# Reshaping a minibinder's interface with a suppressor of fused domain protein

The target is a suppressor of fused domain protein from Micrococcaceae.

Target sequence: MTREATPAHLLSRWGEPARRATFEGQDLSIEILKWDAEATGEGVDIYVTVGSGIGNLKNENTAKHRTEFLLGLHPAQDAVVGSLASLGIYELKVGATIKSGDTVPSDGPLWPGTEMMAFLILEQEEVIPKSQLSDGSHVHFLQAIPLHESELIFKRSYGVEALMGWWEDNMVPFWDPNRGPAVPDL

Starting binder sequence: MYRYTDEEFEFLLELHLFILLRFFRPRLFRGLPDFSFRVVFDGWVSEMERTGDRVRARFYDPNGRLLFEKDYPFEDVLTGSIEELRR

Folding the sequences together gives this model.
């Protein structure tokens, strides 16, 4: 039937996802897979893109490196799948590579009822290590973290290390979809 | 046979409309005269299809039953609230 089979490197890591969302249109196709906190062992539900970025275009002869995104939340906020899918095709739409430390603003709230409106992108290897696929390509996973506008502004003014240091020092629950903004008073 | 409550239907309809709008409102797609997006989420299926100045939205349950179908002026899709669009 469908090509929504779970990729082997994710299947071997966490088994079948608890939920999936598929987005198709205008020569674009991306999927968001979700595992519950119990399956991941990470204390959060995890959403993962499949088919993200320019390197994920359906051209086997040109794609050597792929970038995907992961996002952990507790409790779950399944409405984020739309915003995460939009992030996943962002590189295709703007012709730019997303890298660690980047911020990606959205056209509006990331899910209904939140004031968070951007993703902070960070390198990670602990949740999903880089993998080599059977076709010889490599897939690399970046972490996406929802941000409030004030946090986006702070990161742009003082850098990602300053924001992350503040969050660490203040035990900011960055995985909590209901959290308020967390920046130093200035 | 997938079973669901009225509350589940209402929640999922609003969720699907929110998700589709994330793909219909970006500036990249506003200039195209015809386009569509289809979302499959946990077996539930929604579509928005633009033809000229009109957009048709459809929403199906996991059993393949059409539960919601409505036509809008395209401007209403760009500017309307979820509550306005589902009414």
């Amino acid at each position: 039937m469908t090509r929504e089979a779970t990729p082997a490197h994710l299947l071997s890591r966490w088994g079948e996802p608890a939920r999936r969302a598929t987005f198709e249109g205008q020569d674009l196709s991306i999927e968001i897979l979700k595992w519950d906190a119990e399956a991941t062992g990470e204390g959060v539900d995890i959403y993962v893109t499949v088919g993200s970025g320019i390197g994920n275009l359906k051209n086997e002869n040109t794609a050597k490196h792929r970038t995907e995104f992961l996002l952990g939340l507790h409790p779950a906020q399944d409405a984020v799948v739309g915003s995460l899918a939009s992030l996943g095709i962002y590189e295709l739409k703007v012709g730019a590579t997303i890298k660690s430390g980047d911020t990606v603003p959205s056209d509006g709230p990331l899910w209904p009822g939140t004031e968070m409106m951007a993703f902070l992108i960070l390198e990670q290897e602990e949740v999903i290590p880089k993998s080599q696929l059977s076709d010889g390509s490599h897939v690399h996973f970046l972490q996406a973290i929802p941000l409030h506008e004030s946090e986006l502004i702070f990161k742009r003014s003082y850098g990602v290390e300053a924001l992350m240091g503040w969050w660490e020092d203040n035990m900011v629950p960055f995985w909590d979809p209901n959290r308020g903004p967390a920046v130093p008073d200035l | 046979m997938y079973r669901y409550t009225d509350e589940e239907f209402e929640f999922l309809l609003e969720l699907h409309l929110f998700i589709l709008l994330r793909f219909f409102r970006p500036r990249l797609f506003r200039g195209l005269p015809d386009f569509s997006f289809r979302v499959v989420f946990d077996g539930w299926v929604s579509e928005m299809e633009r033809t000229g100045d009109r957009v048709r939205a459809r929403f199906y349950d996991p059993n393949g039953r059409l539960l919601f179908e409505k036509d809008y002026p395209f401007e209403d899709v760009l500017t309307g609230s979820i509550e306005e669009l589902r009414r």

Every structure and every effect on binding described here comes from computation rather than experiment.

## The binder's first strand and flanking loops

Round 1 makes p.Phe37Leu in the binder's first strand, and computed binding goes up sharply. Phe37 lies against target Glu24, Gly25 and Gln26, whereas leucine meets target Phe23, plausibly a better partner for a hydrophobic side chain. Binder Phe29 and Phe35 leave target Gln26, while binder Phe11 and Glu14, early in the first helix, gain contacts. This variant becomes the template, the design on which further mutations are made.

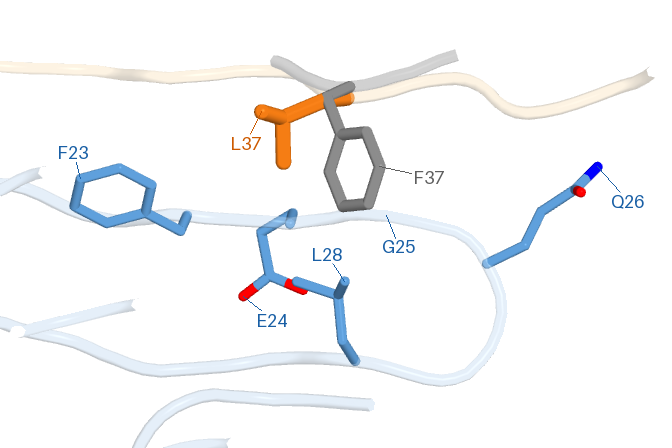
The p.Phe37Leu site, with the old side chain gray, the new one orange, and target Phe23 to Gln26 and Leu28 blue. These views use one predicted model apiece and draw its polar contacts as dashes; the text goes by what most predictions agree on, which may be fewer bonds.

Round 2 pairs two loop mutations, p.Leu32Met and p.Asp42Asn, and is predicted to be very damaging. Neither residue at binder position 32 makes a lasting target contact. Asp42 forms a salt bridge with target Arg19 and hydrogen bonds to the Arg20 backbone, but neutral asparagine holds only Arg19, through packing and a hydrogen bond. Lost charge pairing is a likely cause, though neither mutation is tested alone. The template stays.

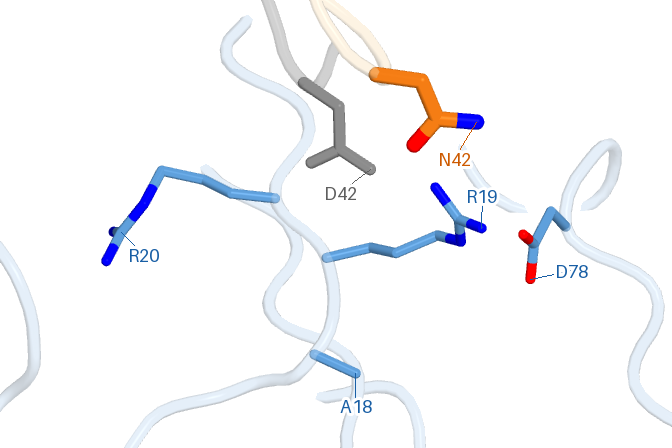
The p.Asp42Asn site with target Ala18, Arg19, Arg20 and Asp78.

In round 3, the loop mutation p.Pro26Val scores below the template and is dropped. Proline only grazes target Asp107, and valine grazes that residue and Ser86. Binder Phe11 and Glu14 lose their contacts, but the local changes explain little.

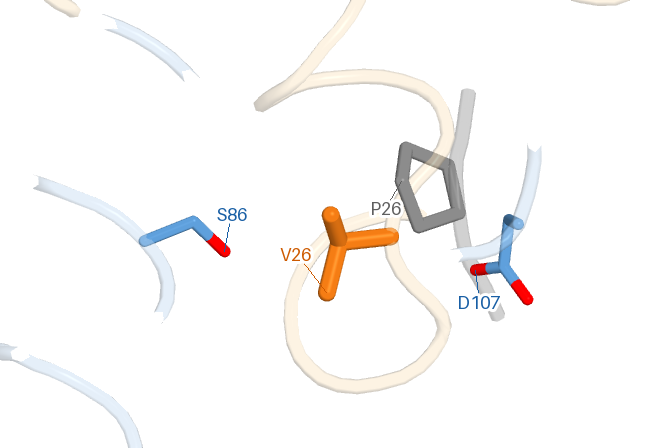
The p.Pro26Val site with target Ser86 and Asp107.

## Side chains of the first helix and strand

Round 4 places p.Phe23Ser in the first helix and is expected to hurt greatly. The binder's ring nestles among target Phe23, Ala85, Ser86 and Ile89. Small, polar serine keeps none of these contacts, presumably leaving a largely hydrophobic patch uncovered. The template keeps phenylalanine.

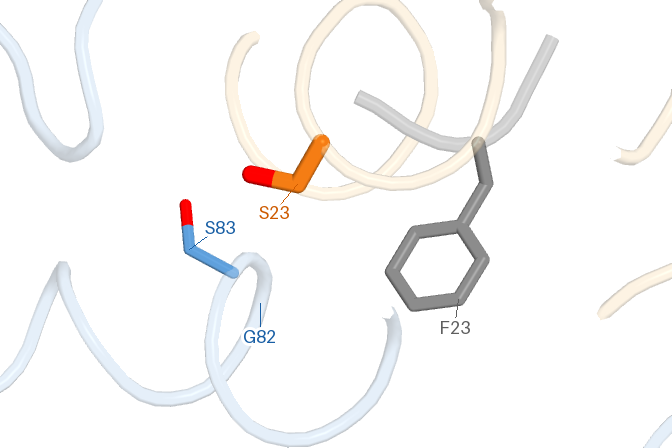
The p.Phe23Ser site near target Gly82 and Ser83, with the old binder overlaid on the new pose.

With p.Phe41Asp in round 5, computed binding goes down steeply. Phe41, at the end of the strand, rests against target Arg19, Arg20, Ala21 and Asp78. Aspartate gains a salt bridge to Arg19 and still meets Ala21, but loses the others. The new charge pair apparently cannot replace the ring's broad surface, and target Asp78 may repel it. The mutation is discarded.

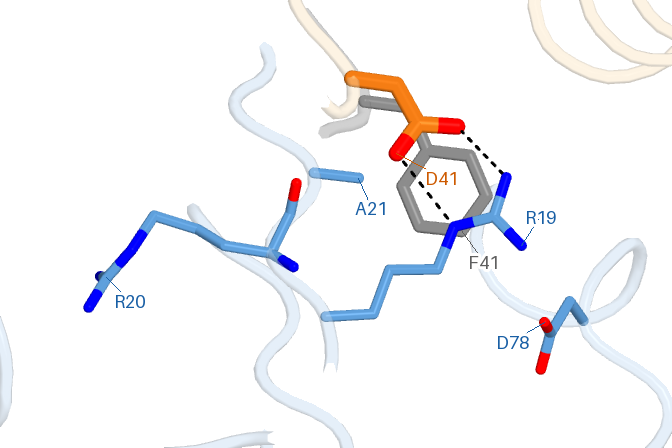
The p.Phe41Asp site with target Arg19, Arg20, Ala21 and Asp78.

Round 6 tries p.Phe41Tyr, which is predicted to be damaging. Tyrosine preserves the packing against target Arg19, Arg20 and Ala21 and now hydrogen bonds to Asp78, while binder Leu15 loses target Val81. The bond may not repay the cost of stripping water from the hydroxyl. Phe41 stays.

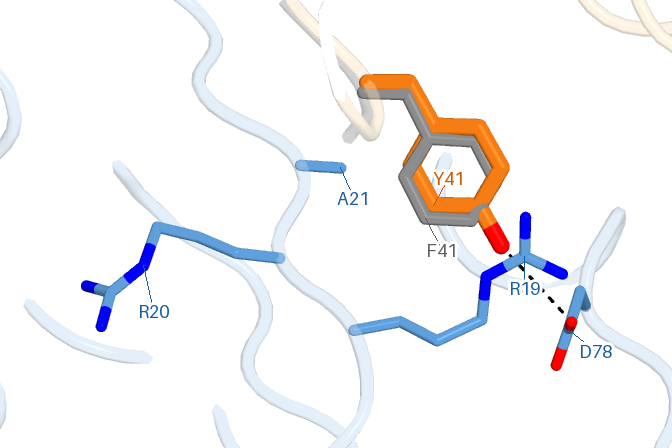
The p.Phe41Tyr site with target Arg19, Arg20, Ala21 and Asp78.

Round 7, p.Glu14Phe in the first helix, scores far below the template. Glutamate touches target Pro112, whereas phenylalanine finds no stable partner. The binder shifts, gaining a salt bridge from its Arg38 to target Glu24 but drawing its Phe11 and Leu15 away from target Ala79. The bulky ring may disturb how the helix sits, and it is not retained.

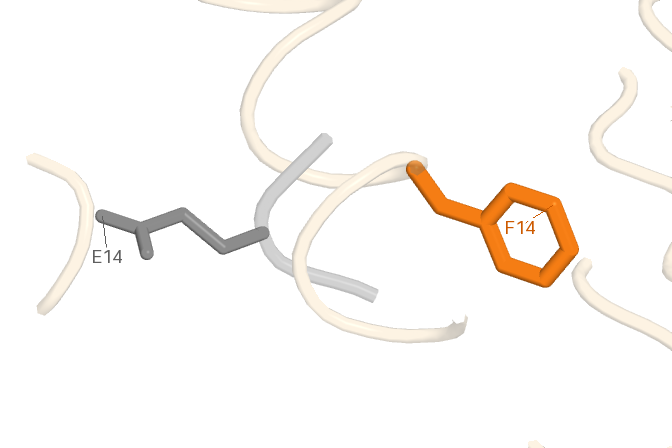
The p.Glu14Phe site, with the old binder overlaid on the new pose and no target residue near enough to draw.

## The helix-to-strand loop and its neighbors

Round 8 combines p.Pro26Ser and p.Leu32Glu, and the pair is expected to help. Serine, like proline, only brushes target Asp107. Glu32 forms a salt bridge with target Lys93, giving an idle loop position a partner. That bridge is a plausible explanation, although serine's share cannot be separated. Binder Phe11 and Glu14 lose their contacts here too, so that loss alone does not decide an outcome. Both mutations enter the template.

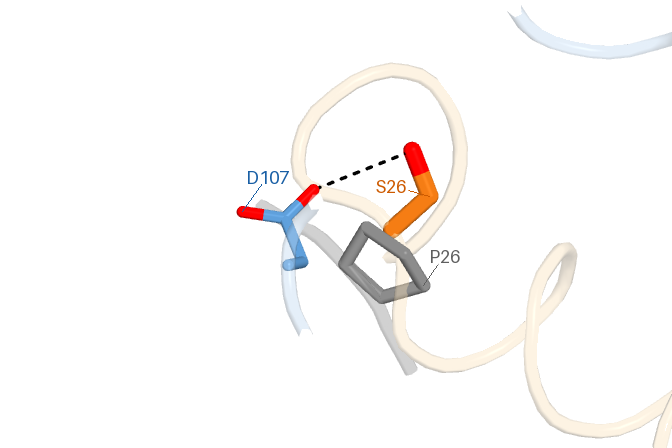
The p.Pro26Ser site with target Asp107.

Round 9 applies p.Leu37Phe, restoring the starting residue, and computed binding falls sharply. The ring trades target Phe23 for Glu24, Gly25 and Ile89. Binder Glu32 also loses its salt bridge, and binder Phe35 leaves target Leu28. As in round 1, leucine seems to seat the strand better than phenylalanine does, and it stays.

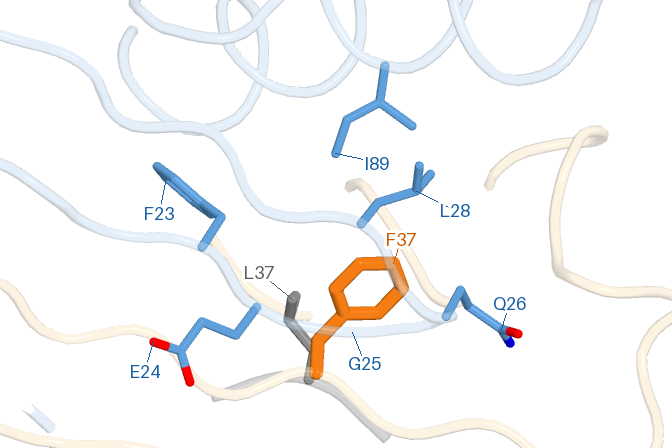
The p.Leu37Phe site with target Phe23 to Gln26, Leu28 and Ile89.

In round 10, p.Phe18Ile and p.Ser26Lys together are predicted to be highly damaging. From the helix, Phe18 spans target Leu110, Trp111 and Pro112, while the shorter isoleucine reaches only Pro112. Lys26 skims target Lys93 and Asp107 without forming a salt bridge, and binder Arg27 loses its backbone hydrogen bond to Asp107. Reduced hydrophobic coverage, a disturbed binder loop or both could be responsible. Neither mutation is kept.

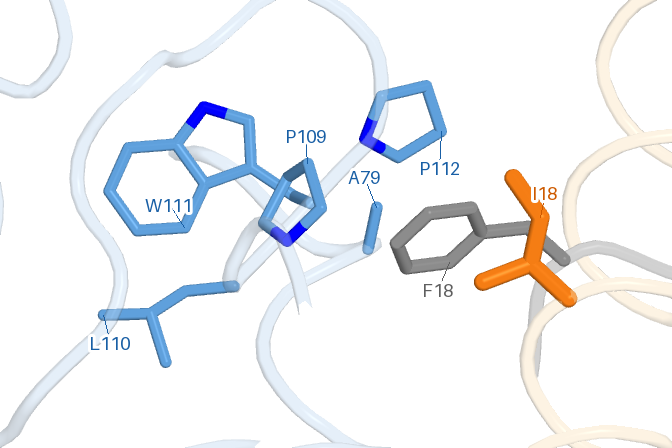
The p.Phe18Ile site with target Ala79 and Pro109 to Pro112.

Round 11 introduces p.Arg22Leu in the helix and is predicted to be advantageous. Arginine lies against Gly108 in a target loop, whereas leucine settles against Gly82 in a target helix. Glycine leaves the helix surface open, which may suit a compact nonpolar neighbor. Binder Phe11 regains target Asp78 and Ala79, and binder Glu14 regains Pro112. Leu22 joins the template.

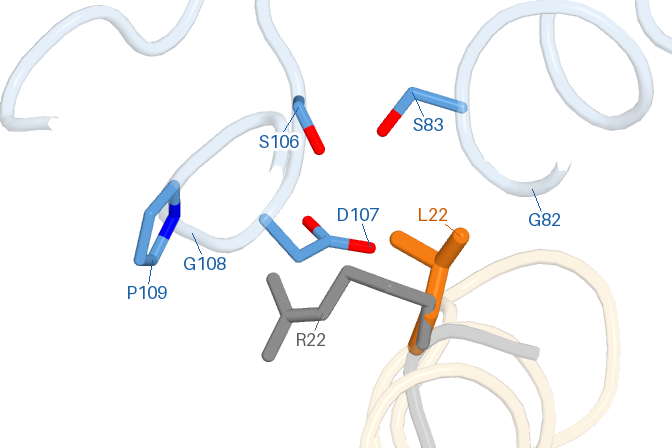
The p.Arg22Leu site with target Gly82, Ser83 and Ser106 to Pro109.

## The target loop from Asp107 to Pro112

Round 12 couples p.Glu14Asn with p.Arg27Lys, leaving computed binding about level. Asn14 gives up target Pro112. Lys27 keeps the backbone hydrogen bond to target Asp107 but lacks arginine's salt bridge. Neither lost contact appears essential, though a new hydrogen bond from binder Ser36 to target Gln26 may compensate. The template is unchanged.

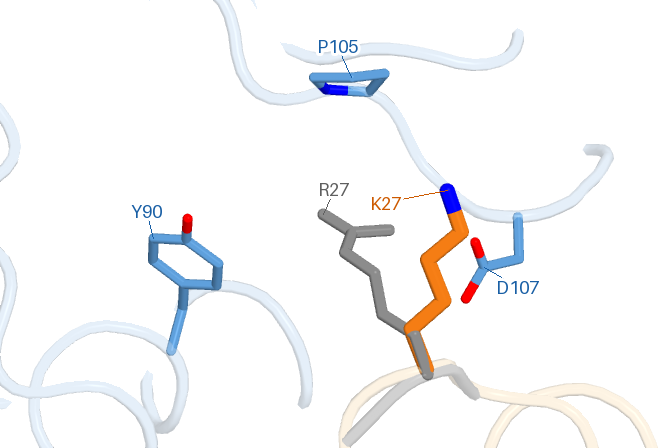
The p.Arg27Lys site with target Tyr90, Pro105 and Asp107.

In round 13, p.Phe18Tyr is predicted to be tolerated, with no clear gain. Both rings cover target Pro109 through Pro112, and tyrosine adds hydrogen bonds to the backbone of Pro109, Leu110 and Trp111. These may simply replace bonds to water, leaving the shared ring to do most of the work. Phe18 remains.

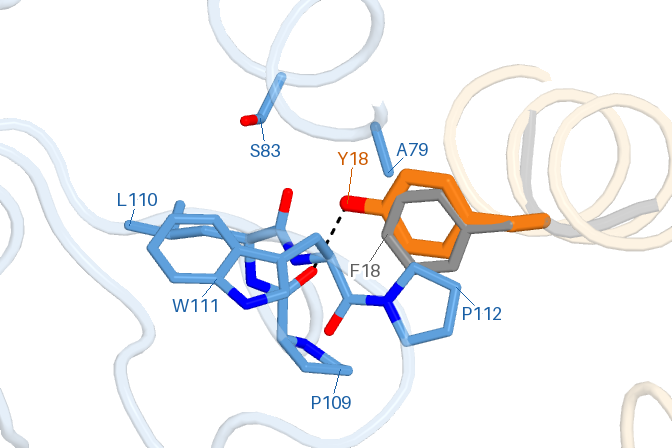
The p.Phe18Tyr site with target Ala79, Ser83 and Pro109 to Pro112.

Round 14 tests p.Arg27Phe, which scores about the same as the template. The salt bridge to target Asp107 disappears again, and binder Leu28 loses target Tyr90, but the backbone hydrogen bond to Asp107 survives. Together with round 12, this suggests that position 27 relies more on its main chain than on its charge. The template keeps arginine.

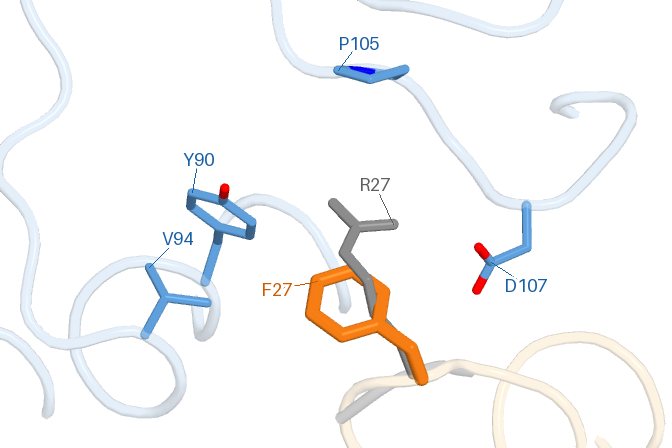
The p.Arg27Phe site with target Tyr90, Val94, Pro105 and Asp107.

## The surface around target Phe23

Round 15 brings p.Phe23Leu and p.Glu32Phe, a combination expected to hurt substantially. Leucine still meets target Phe23 and Ser86, though it offers less surface than a ring. Phe32 cannot form the salt bridge to target Lys93 and finds no other regular contact, and binder Phe11 and Glu14 disengage. The lost bridge may matter, but a poorer fit at position 23 cannot be excluded. Both mutations are set aside.

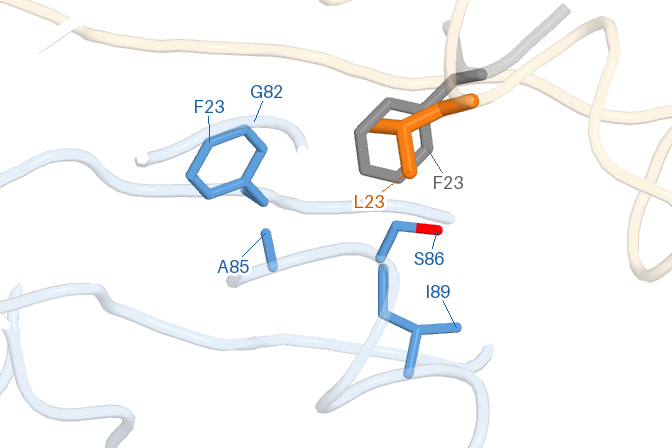
The p.Phe23Leu site with target Phe23, Gly82, Ala85, Ser86 and Ile89.

With p.Leu37Tyr in round 16, computed binding holds roughly steady, and the template keeps leucine. Tyrosine leans on target Leu28 instead of target Phe23. Position 37 can therefore accommodate a ring, at least in this template, so neither bulk nor losing target Phe23 fully explains phenylalanine's poor showing. The alternative hydrophobic contact may make up the difference for tyrosine.

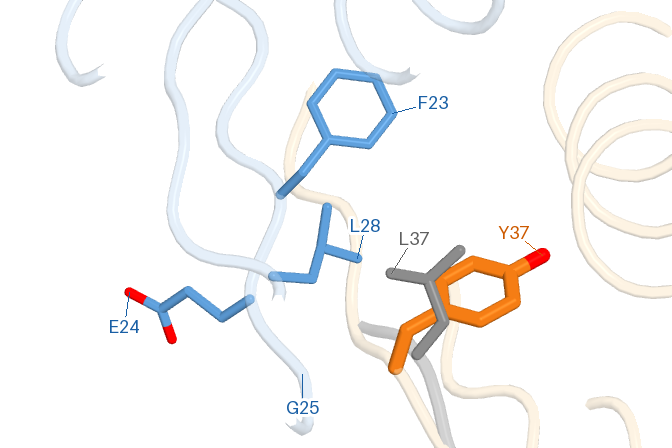
The p.Leu37Tyr site with target Phe23, Glu24, Gly25 and Leu28.

## The interface as a whole

The best design is the template from round 11, carrying p.Arg22Leu, p.Pro26Ser, p.Leu32Glu and p.Phe37Leu. Its predicted binding is far better than that of the starting design.

Final binder sequence: MYRYTDEEFEFLLELHLFILLLFFRSRLFRGEPDFSLRVVFDGWVSEMERTGDRVRARFYDPNGRLLFEKDYPFEDVLTGSIEELRR

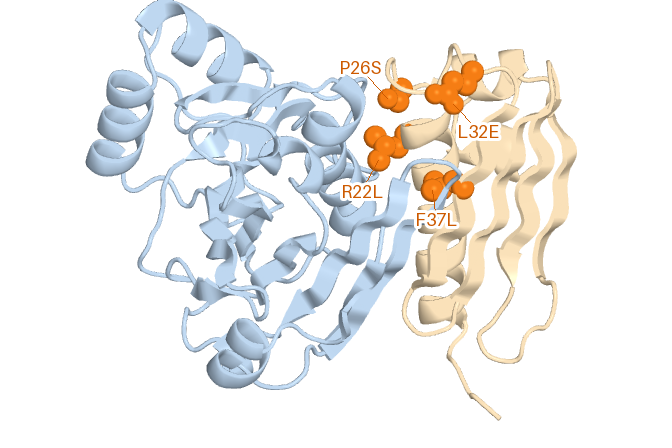
The final complex, with the target pale blue, the binder pale orange and side chains that differ from the start as orange spheres.

The predictions favor a binder helix with a hydrophobic face: phenylalanine or tyrosine at position 18 over target Pro109 to Pro112, leucine at 22 against target Gly82, and phenylalanine at 23 beside target Phe23 and Ser86. Alongside it, they favor a strand paired through its backbone with target Thr22 and Glu24, carrying leucine at 37 (tyrosine is tolerated) and phenylalanine at 41.

In the binder's loops, the favored designs place Glu32 opposite target Lys93 and Asp42 opposite target Arg19, although the evidence for both acids, and for Ser26, comes from paired mutations. Position 27 accepts quite different side chains while its backbone holds target Asp107.

The predictions disfavor serine at binder position 23, aspartate or tyrosine at 41, phenylalanine at 14 or 37, and valine at 26. At positions 18 and 41, added polar bonds bring no predicted gain over a well-fitted nonpolar ring.